Swaps in a minibinder against DNA polymerase III subunit delta

The target was DNA polymerase III subunit delta from Anaerococcus sp.

Target sequence: DEIVTAEDVKDQLNEILNLNIFNLTDALSTKDGKRSIEVYETMRKSGEDLFMIYHMIIRQVRNLIGIKSLGSRGFNDSFMQKALGISPFELRKVKGFARNFSLEELFSLHDTLFDMEVRQKSGSFDMDLEIKILIGKIIK

Starting binder sequence: MPLPDLDRLDDPEFVRDARIFLRLLGIEPEDMPAREVGRYAYTFWRFLPPDKREEVFEELLREL

Co-folded model of the target and the binder:
């Protein structure tokens, strides 16, 4: 208990990251602008990996699109969990969030998010600024 | 199943396959630019472990 291993630190960082990420993606998914900015800035001050934040945002948009489309096809919850690779708890939340978005809006957000990844790989890119702009786009 | 490189998502063969996939999901891809079609197909599969992708794809086909 007095020796902290590299694996212990990694486990704690993963747990903290997961909690903060869900707070952020939940706030974004309910279009809560004030909460979204507060959570994002808290993650920034904590030194969170911005590329991990980016990936969790695009993952949420991917899940929202998947649930709206698979749900409209009549697939049951068990299949949607398998197809998206998400837990029953996460499925339940995302199903609720999906009502806040149209498919058209979600594909626009996805295109914007994907463009961020492409531009990031091509050189000069300010991920912090891009995430802030994206937050503004989502909560409108 | 492996994913294409990011710079090949606009290839006509990949876009054709991605449009088929989107229709299986219930999405109408004719209204989407080709790059969005390929990009969402890529994003959908990248968040699944590679060993689960064929199972999911086959189950999609079976349910139709």
């Amino acid at each position: 208990d007095e020796i902290v291993t590299a694996e212990d630190v990694k486990d704690q960082l993963n747990e903290i990251l997961n909690l903060n990420i869900f707070n952020l993606t939940d706030a974004l998914s309910t279009k809560d602008g004030k909460r979204s900015i507060e959570v994002y800035e808290t993650m920034r001050k904590s030194g969170e990996d911005l590329f991990m934040i980016y990936h969790m945002i695009i993952r949420q948009v991917r899940n929202l699109i998947g649930i709206k489309s698979l749900g409209s096809r009549g697939f049951n919850d068990s299949f949607m969990q398998k197809a998206l690779g998400i837990s029953p708890f996460e499925l339940r939340k995302v199903k609720g969030f999906a009502r806040n978005f149209s498919l058209e809006e979600l594909f626009s957000l996805h295109d914007t998010l994907f463009d961020m990844e492409v531009r990031q790989k091509s050189g000069s890119f300010d991920m912090d600024l891009e995430i802030k702009i994206l937050i503004g786009k989502i909560i409108k | 199943m492996p994913l294409p490189d990011l710079d090949r998502l606009d290839d006509p063969e990949f876009v054709r396959d991605a449009r088929i996939f989107l229709r299986l999901l219930g999405i109408e891809p004719e209204d989407m630019p080709a790059r969005e079609v390929g990009r969402y197909a890529y994003t959908f599969w990248r968040f699944l472990p590679p060993d689960k992708r064929e199972e999911v794809f086959e189950e999609l086909l079976r349910e139709l």

All structures and binding effects described here are computed estimates, and only experiments could confirm them.

Step 1. Y40R replaced a tyrosine in the binder's second helix. Its ring lay against the target's Arg62, Ile65, Phe107 and His110, and its hydroxyl hydrogen-bonded to the backbone of Arg62 and Gly66. The predicted effect was strongly negative, and the starting design was retained. The variant could not be placed reliably on the target, perhaps because the flexible arginine did not make up for the lost ring contacts here.

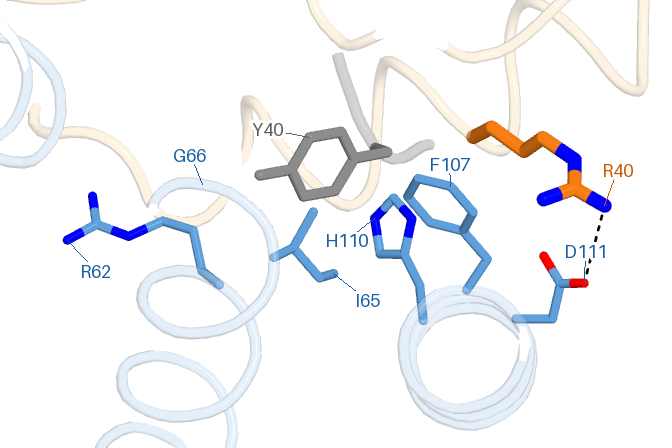
Y40R near the target's Arg62, Ile65, Phe107, His110 and Asp111, with the old side chain gray, the new one orange and target residues blue. The close-ups each come from a single predicted structure, whose polar contacts are dashed; the discussion ignores those that don't recur across predictions.

Step 2. R39A shortened the neighboring binder arginine, which formed salt bridges with the target's Asp111 and Asp115 and rested on Phe114. The result was a large predicted loss, with no dependable binding geometry. Alanine has neither the charge to pair with the aspartates nor the reach to cover the ring, and either could have mattered.

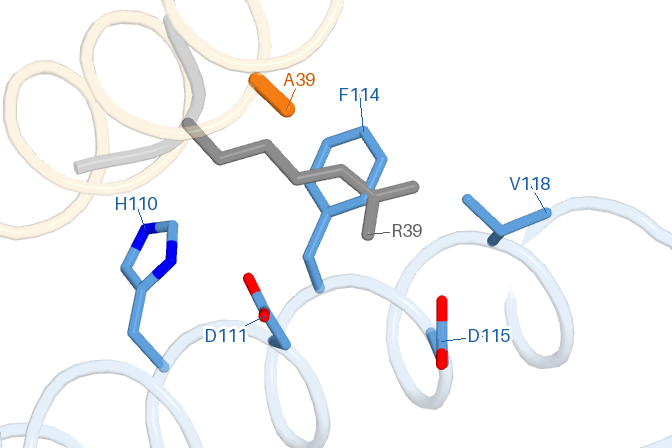
R39A beside the target's Asp111, Phe114 and Asp115.

Step 3. L60P put proline into the binder's third helix, where leucine touched the target's Phe75 and Phe79. It scored level with the starting design and was not kept. Pro60 made no consistent contact. Elsewhere, binder Leu25 moved from the target's Leu70 to Ala83, Ile27 moved from Phe107 to Leu70, Glu28 reached Arg73, and Leu48 left Ala83. Proline usually disturbs a helix, but so near the chain's end the cost may have been small enough for this rearrangement to absorb.

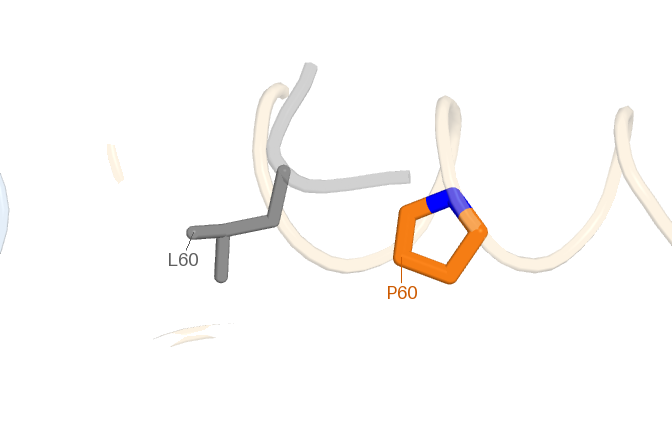
L60P, with the old binder laid onto the new pose and no target residue near enough to be drawn.

Step 4. F47S took a ring from the end of the binder's second helix, where it lay across the target's Ile58, Arg59 and Arg62. The variant scored far below the starting design. Ser47 touched only Arg62, and the interface shifted: binder Tyr40 lost the target's His110 while Glu36 hydrogen-bonded to it, Pro33 took over from Ile27 at Phe107, and Ile27 took over from Leu25 at Leu70. A small polar side chain probably could not cover the surface formed by the isoleucine and the arginine stems.

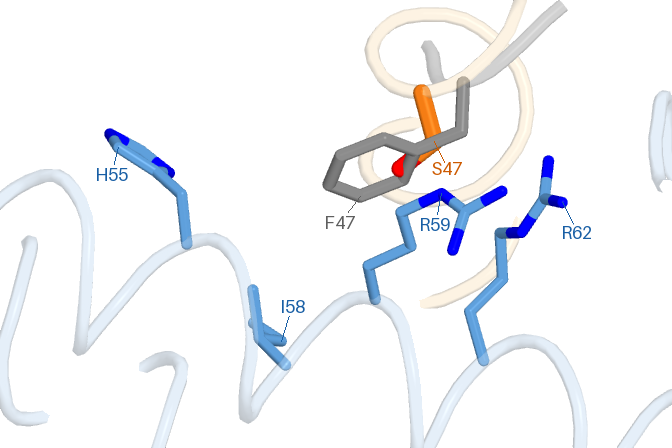
F47S with the target's His55, Ile58, Arg59 and Arg62.

Step 5. R39I offered a branched hydrocarbon in place of the binder arginine that met the target's Asp111, Asp115 and Phe114. A large predicted loss followed, and the complex was too uncertain to read contacts from. Isoleucine could in principle lie against a phenyl ring, but it probably served the acidic residues no better than alanine had.

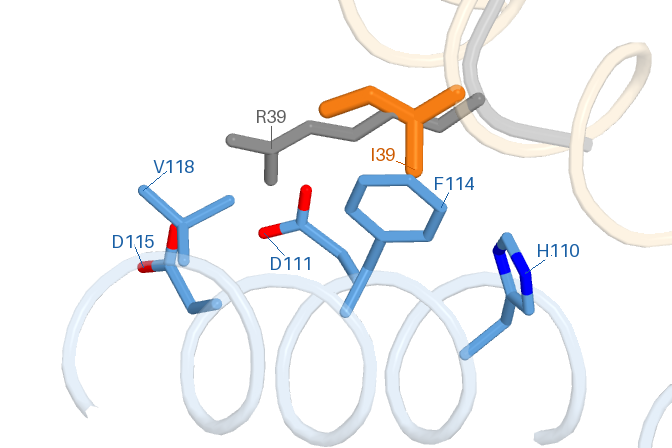
R39I laid onto the earlier design's pose, near the target's Asp111, Phe114 and Asp115.

Step 6. Y40D put a short acid where the binder's tyrosine sat among the target's Arg62, Ile65, Phe107 and His110. The predicted effect was sharply negative, and no trustworthy pose emerged. Aspartate would cover little of that surface, and its charge may have been unwelcome near the target's Asp111.

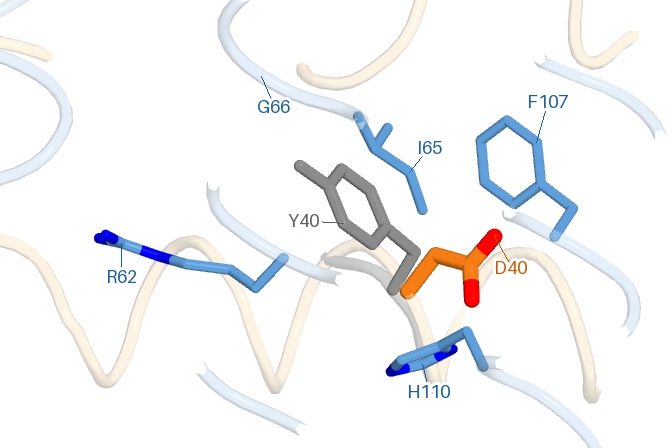
Y40D laid onto the earlier design's pose, with the target's Arg62, Ile65, Phe107 and His110.

Step 7. L6A trimmed a leucine in the binder's N-terminal loop that touched the target's Phe114 and Lys121. The prediction was essentially unchanged, so the leucine stayed. Ala6 had no lasting contact with the target, which suggested that the leucine's packing there was dispensable.

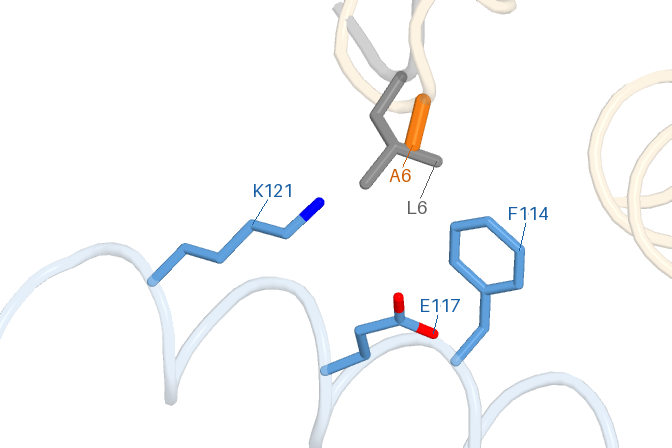
L6A near the target's Phe114, Glu117 and Lys121.

Step 8. L9G removed the side chain from another leucine in that binder loop, also in contact with the target's Phe114. This scored far below the starting design, and the binder's position became uncertain. Glycine both gives up nonpolar contact and loosens the backbone, and the swap could not distinguish those costs.

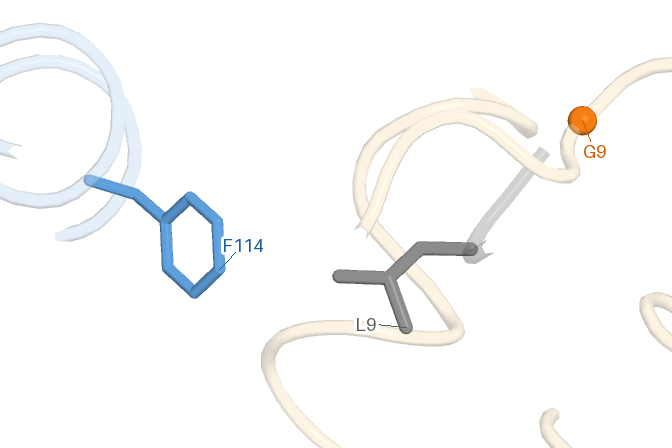
L9G laid onto the earlier design's pose, beside the target's Phe114.

Step 9. M, a long and flexible but uncharged residue, came in with R39M, replacing the binder arginine that paired with the target's Asp111 and Asp115 and leaned on Phe114. The predicted loss was large, again without a reliable complex. Methionine approximates arginine's stem, so together with alanine and isoleucine it pointed to the charged tip as the likely requirement.

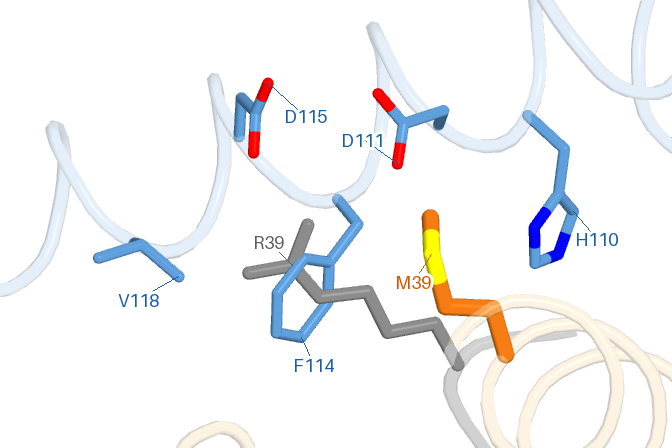
R39M with the target's Asp111, Phe114 and Asp115.

Step 10. L25I exchanged a leucine for its isomer in the binder's first helix, where it touched the target's Leu70. The predicted effect was positive, and this became the best design so far, the base for what followed. Ile25 kept the Leu70 contact, while its backbone now hydrogen-bonded to the target's Ser69 and to the backbone of Leu70. Because the new bonds came from the main chain, branching closer to the backbone may have helped by seating this end of the helix differently.

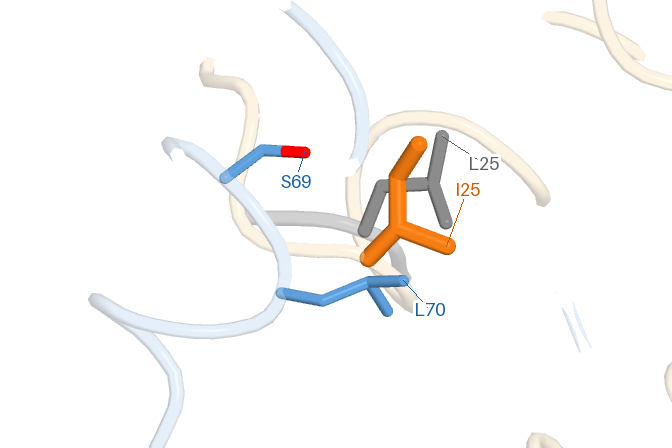
L25I against the target's Ser69 and Leu70.

Step 11. T43E lengthened and charged a threonine in the binder's second helix, which fitted among the target's Ile58, Arg62 and His110 and hydrogen-bonded to the histidine. It scored far below the best design so far and was dropped. No convincing pose was found. Although Arg62 might seem a partner for glutamate, the site was probably too confined for a long side chain whose charge needs solvation.

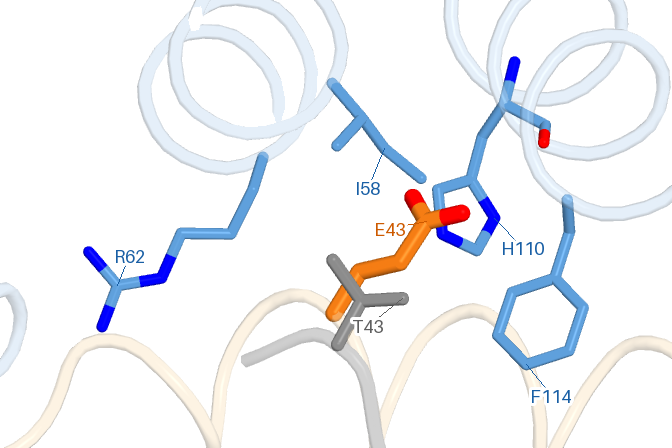
T43E laid onto the earlier design's pose, among the target's Ile58, Arg62, His110 and Phe114.

Step 12. T43N placed a neutral amide at the same binder position, next to the target's Ile58, Arg62 and His110. The predicted effect was neutral, and threonine was retained. Asn43 preserved the hydrogen bond and packing with His110 and traded Ile58 and Arg62 for Phe114. Binder Arg39 also gained packing against the target's Asp111 and a hydrogen bond to its backbone. A compact, uncharged partner for the histidine seemed sufficient.

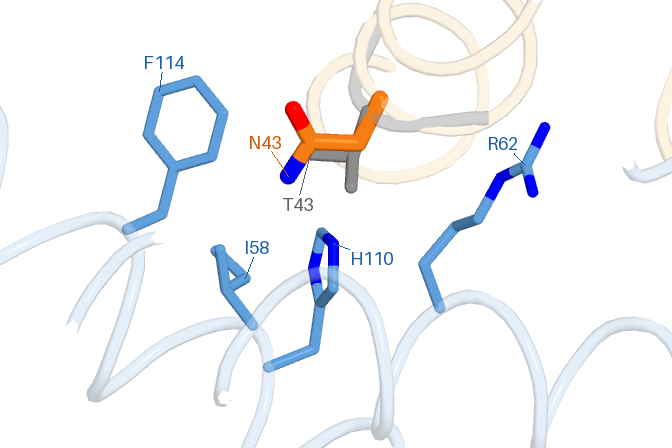
T43N with the target's Ile58, Arg62, His110 and Phe114.

Step 13. E55D shortened an acid in the binder's third helix that formed a salt bridge with the target's Lys82. It scored about even with the best design so far and was not adopted. Asp55 made no persistent contact, and binder Glu36 no longer sat close to the target's like-charged Asp111. The bridge may have been worth little, as exposed ones often are, or the eased repulsion may have offset its loss.

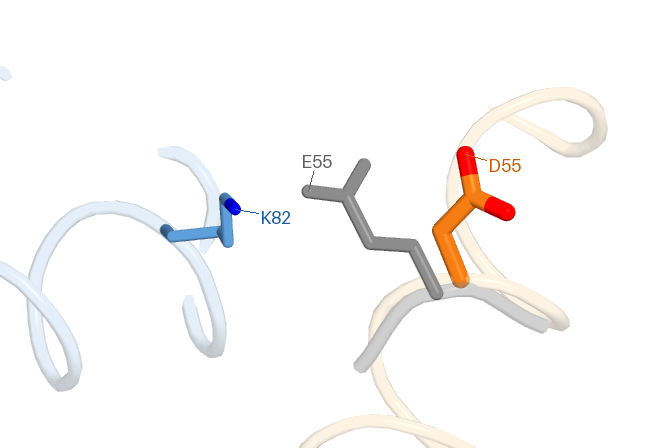
E55D near the target's Lys82.

Step 14. Y40Q substituted a neutral amide for the binder ring that contacted the target's Arg62, Ile65, Phe107 and His110 and hydrogen-bonded to the nearby backbone. The outcome was a large predicted loss, with the binder's placement unresolved. Glutamine can donate hydrogen bonds, but it presumably offered too little surface, and nothing strong enough in exchange.

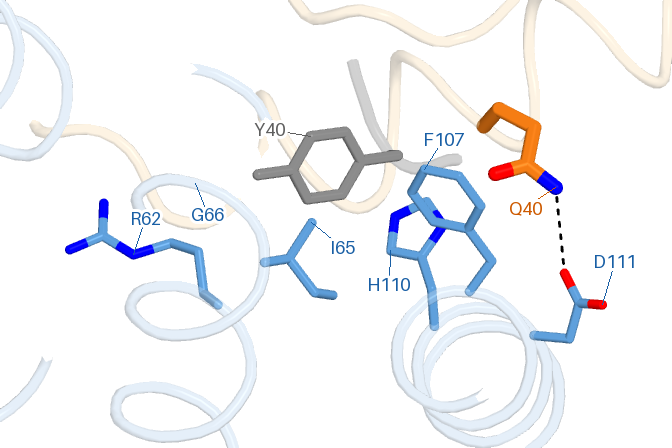
Y40Q among the target's Arg62, Ile65, Gly66, Phe107 and His110.

Step 15. Y40F removed only the binder tyrosine's hydroxyl, the group that bonded to the backbone of the target's Arg62 and Gly66. There was no appreciable predicted change, and tyrosine stayed. Phe40 lacked those bonds but still lay against Arg62, Ile65, Phe107 and His110. The ring therefore seemed to supply most of what tyrosine contributed.

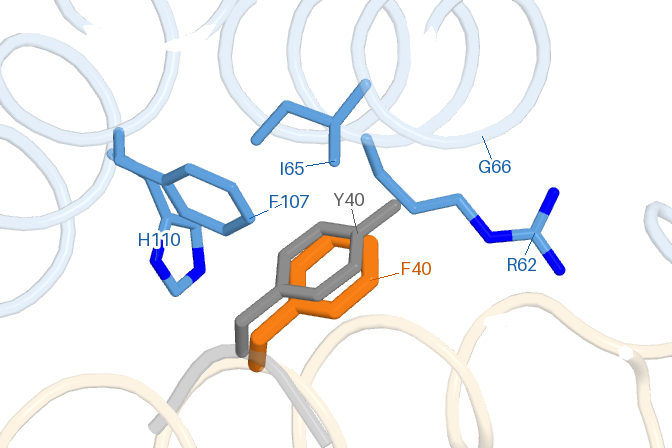
Y40F with the target's Arg62, Ile65, Gly66, Phe107 and His110.

Step 16. F44I changed a phenylalanine in the binder's second helix whose ring met the target's Ala83 and Leu84 and whose backbone hydrogen-bonded to Arg62. The variant scored far below the best design so far and gave no credible complex. Being nonpolar was apparently not enough. The shorter, branched isoleucine may have fallen short of the patch or crowded the helix backbone.

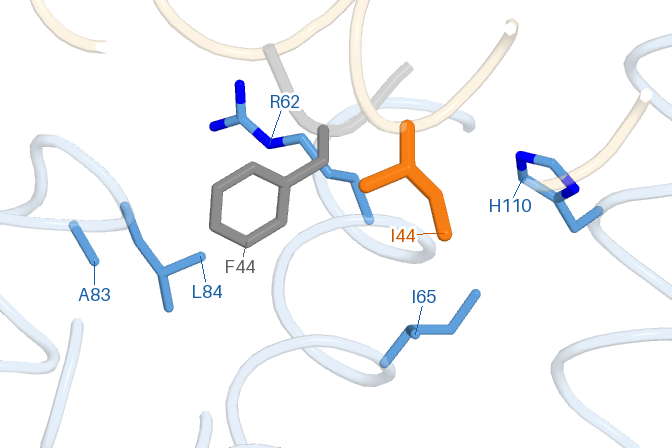
F44I near the target's Arg62, Ile65, Ala83 and Leu84.

Step 17. E63F introduced a ring near the binder's C-terminus, where glutamate touched Phe75 in a target loop. The predicted effect was negligible, and the swap was not carried forward. Phe63 touched the same residue and nothing new. At this edge of the interface, the rings may have been too exposed to gain much from pairing.

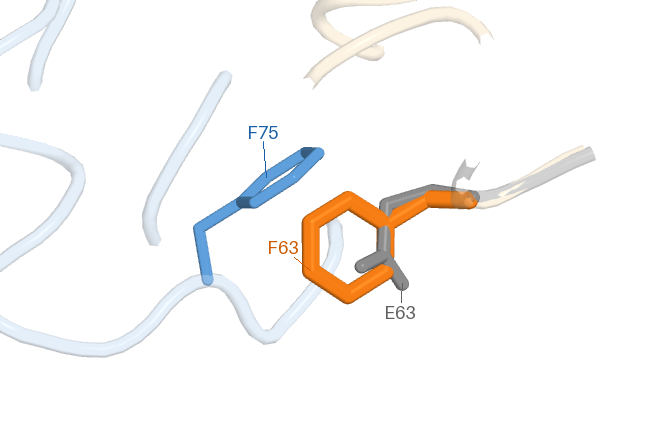
E63F beside the target's Phe75.

Step 18. L6K put a positive charge on the binder loop, where leucine rested against the target's Phe114 and Lys121. The predicted effect was strongly negative, and the pose could not be trusted. Since alanine had been tolerated, lost leucine contacts were an unlikely explanation. More probably the lysine was itself unfavorable, perhaps through repulsion from Lys121.

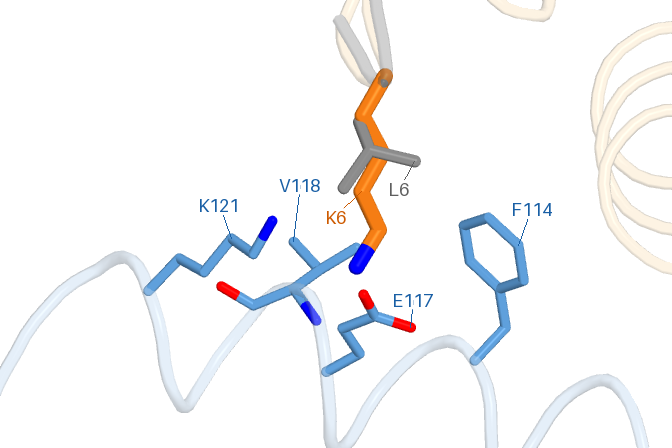
L6K laid onto the earlier design's pose, near the target's Phe114, Glu117 and Lys121.

Step 19. Y40R, the swap from step 1, was now made in the binder carrying Ile25, again replacing the ring set against the target's Arg62, Ile65, Phe107 and His110. It gave a predicted gain and was kept. Arg40 held on to Phe107 and formed a salt bridge with Asp111. Binder Arg35 and Arg39 gave up their bridges to Asp111 and paired with Asp115, while Met32 left Phe107. This redistribution of charges may have paid for the missing ring. Only L25I separated this variant from that of step 1, so the benefit depended on it, although the contacts did not show why.

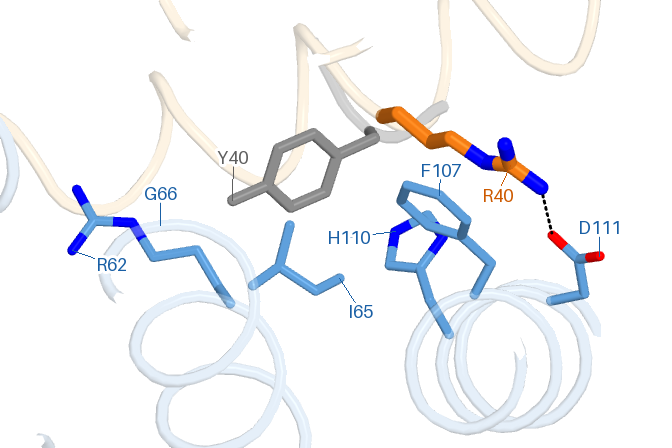
Y40R with the target's Arg62, Ile65, Phe107, His110 and Asp111.

The best design overall was L25I/Y40R, which scored above the start and had a confidently predicted interface.

Final binder sequence: MPLPDLDRLDDPEFVRDARIFLRLIGIEPEDMPAREVGRRAYTFWRFLPPDKREEVFEELLREL

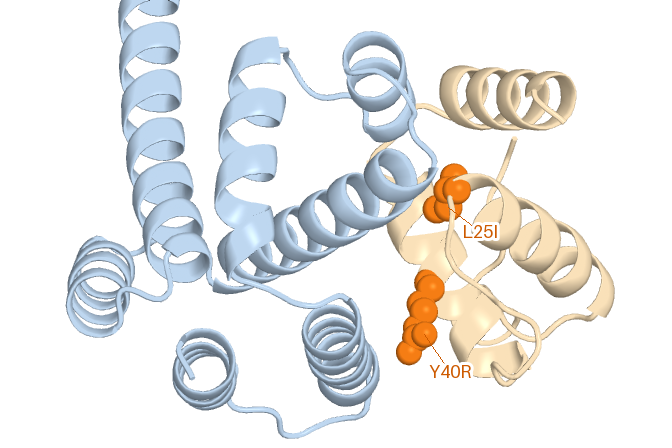
The final complex, with the target pale blue, the binder pale orange and the L25I/Y40R side chains as orange spheres.

For this target, the predictions favor a binder whose second helix combines positive charge with aromatic packing. Binder position 39 calls for arginine facing the target's Asp111 and Asp115, since none of the uncharged replacements stood in for it. Phenylalanine is favored at binder position 44, against the target's Ala83 and Leu84, and at 47, across Ile58, Arg59 and Arg62. Between these groups, binder position 43 suits a compact, neutral hydrogen-bonding partner for the target's His110, either threonine or asparagine.

Binder position 40 accepts an aromatic ring, with or without a hydroxyl, but the best prediction came from arginine reaching the target's Asp111. That held only alongside isoleucine at binder position 25, next to the target's Ser69 and Leu70, so a swap that fares poorly in one sequence can merit another try after a change elsewhere. Binder Leu9 also seems worth keeping against the target's Phe114.

The swaps tried at binder positions 55, 60 and 63 made little predicted difference, as did alanine at 6. The predictions argue against lysine at 6, glycine at 9, nonpolar residues at 39, aspartate or glutamine at 40, glutamate at 43, and smaller substitutes for the rings at 44 and 47.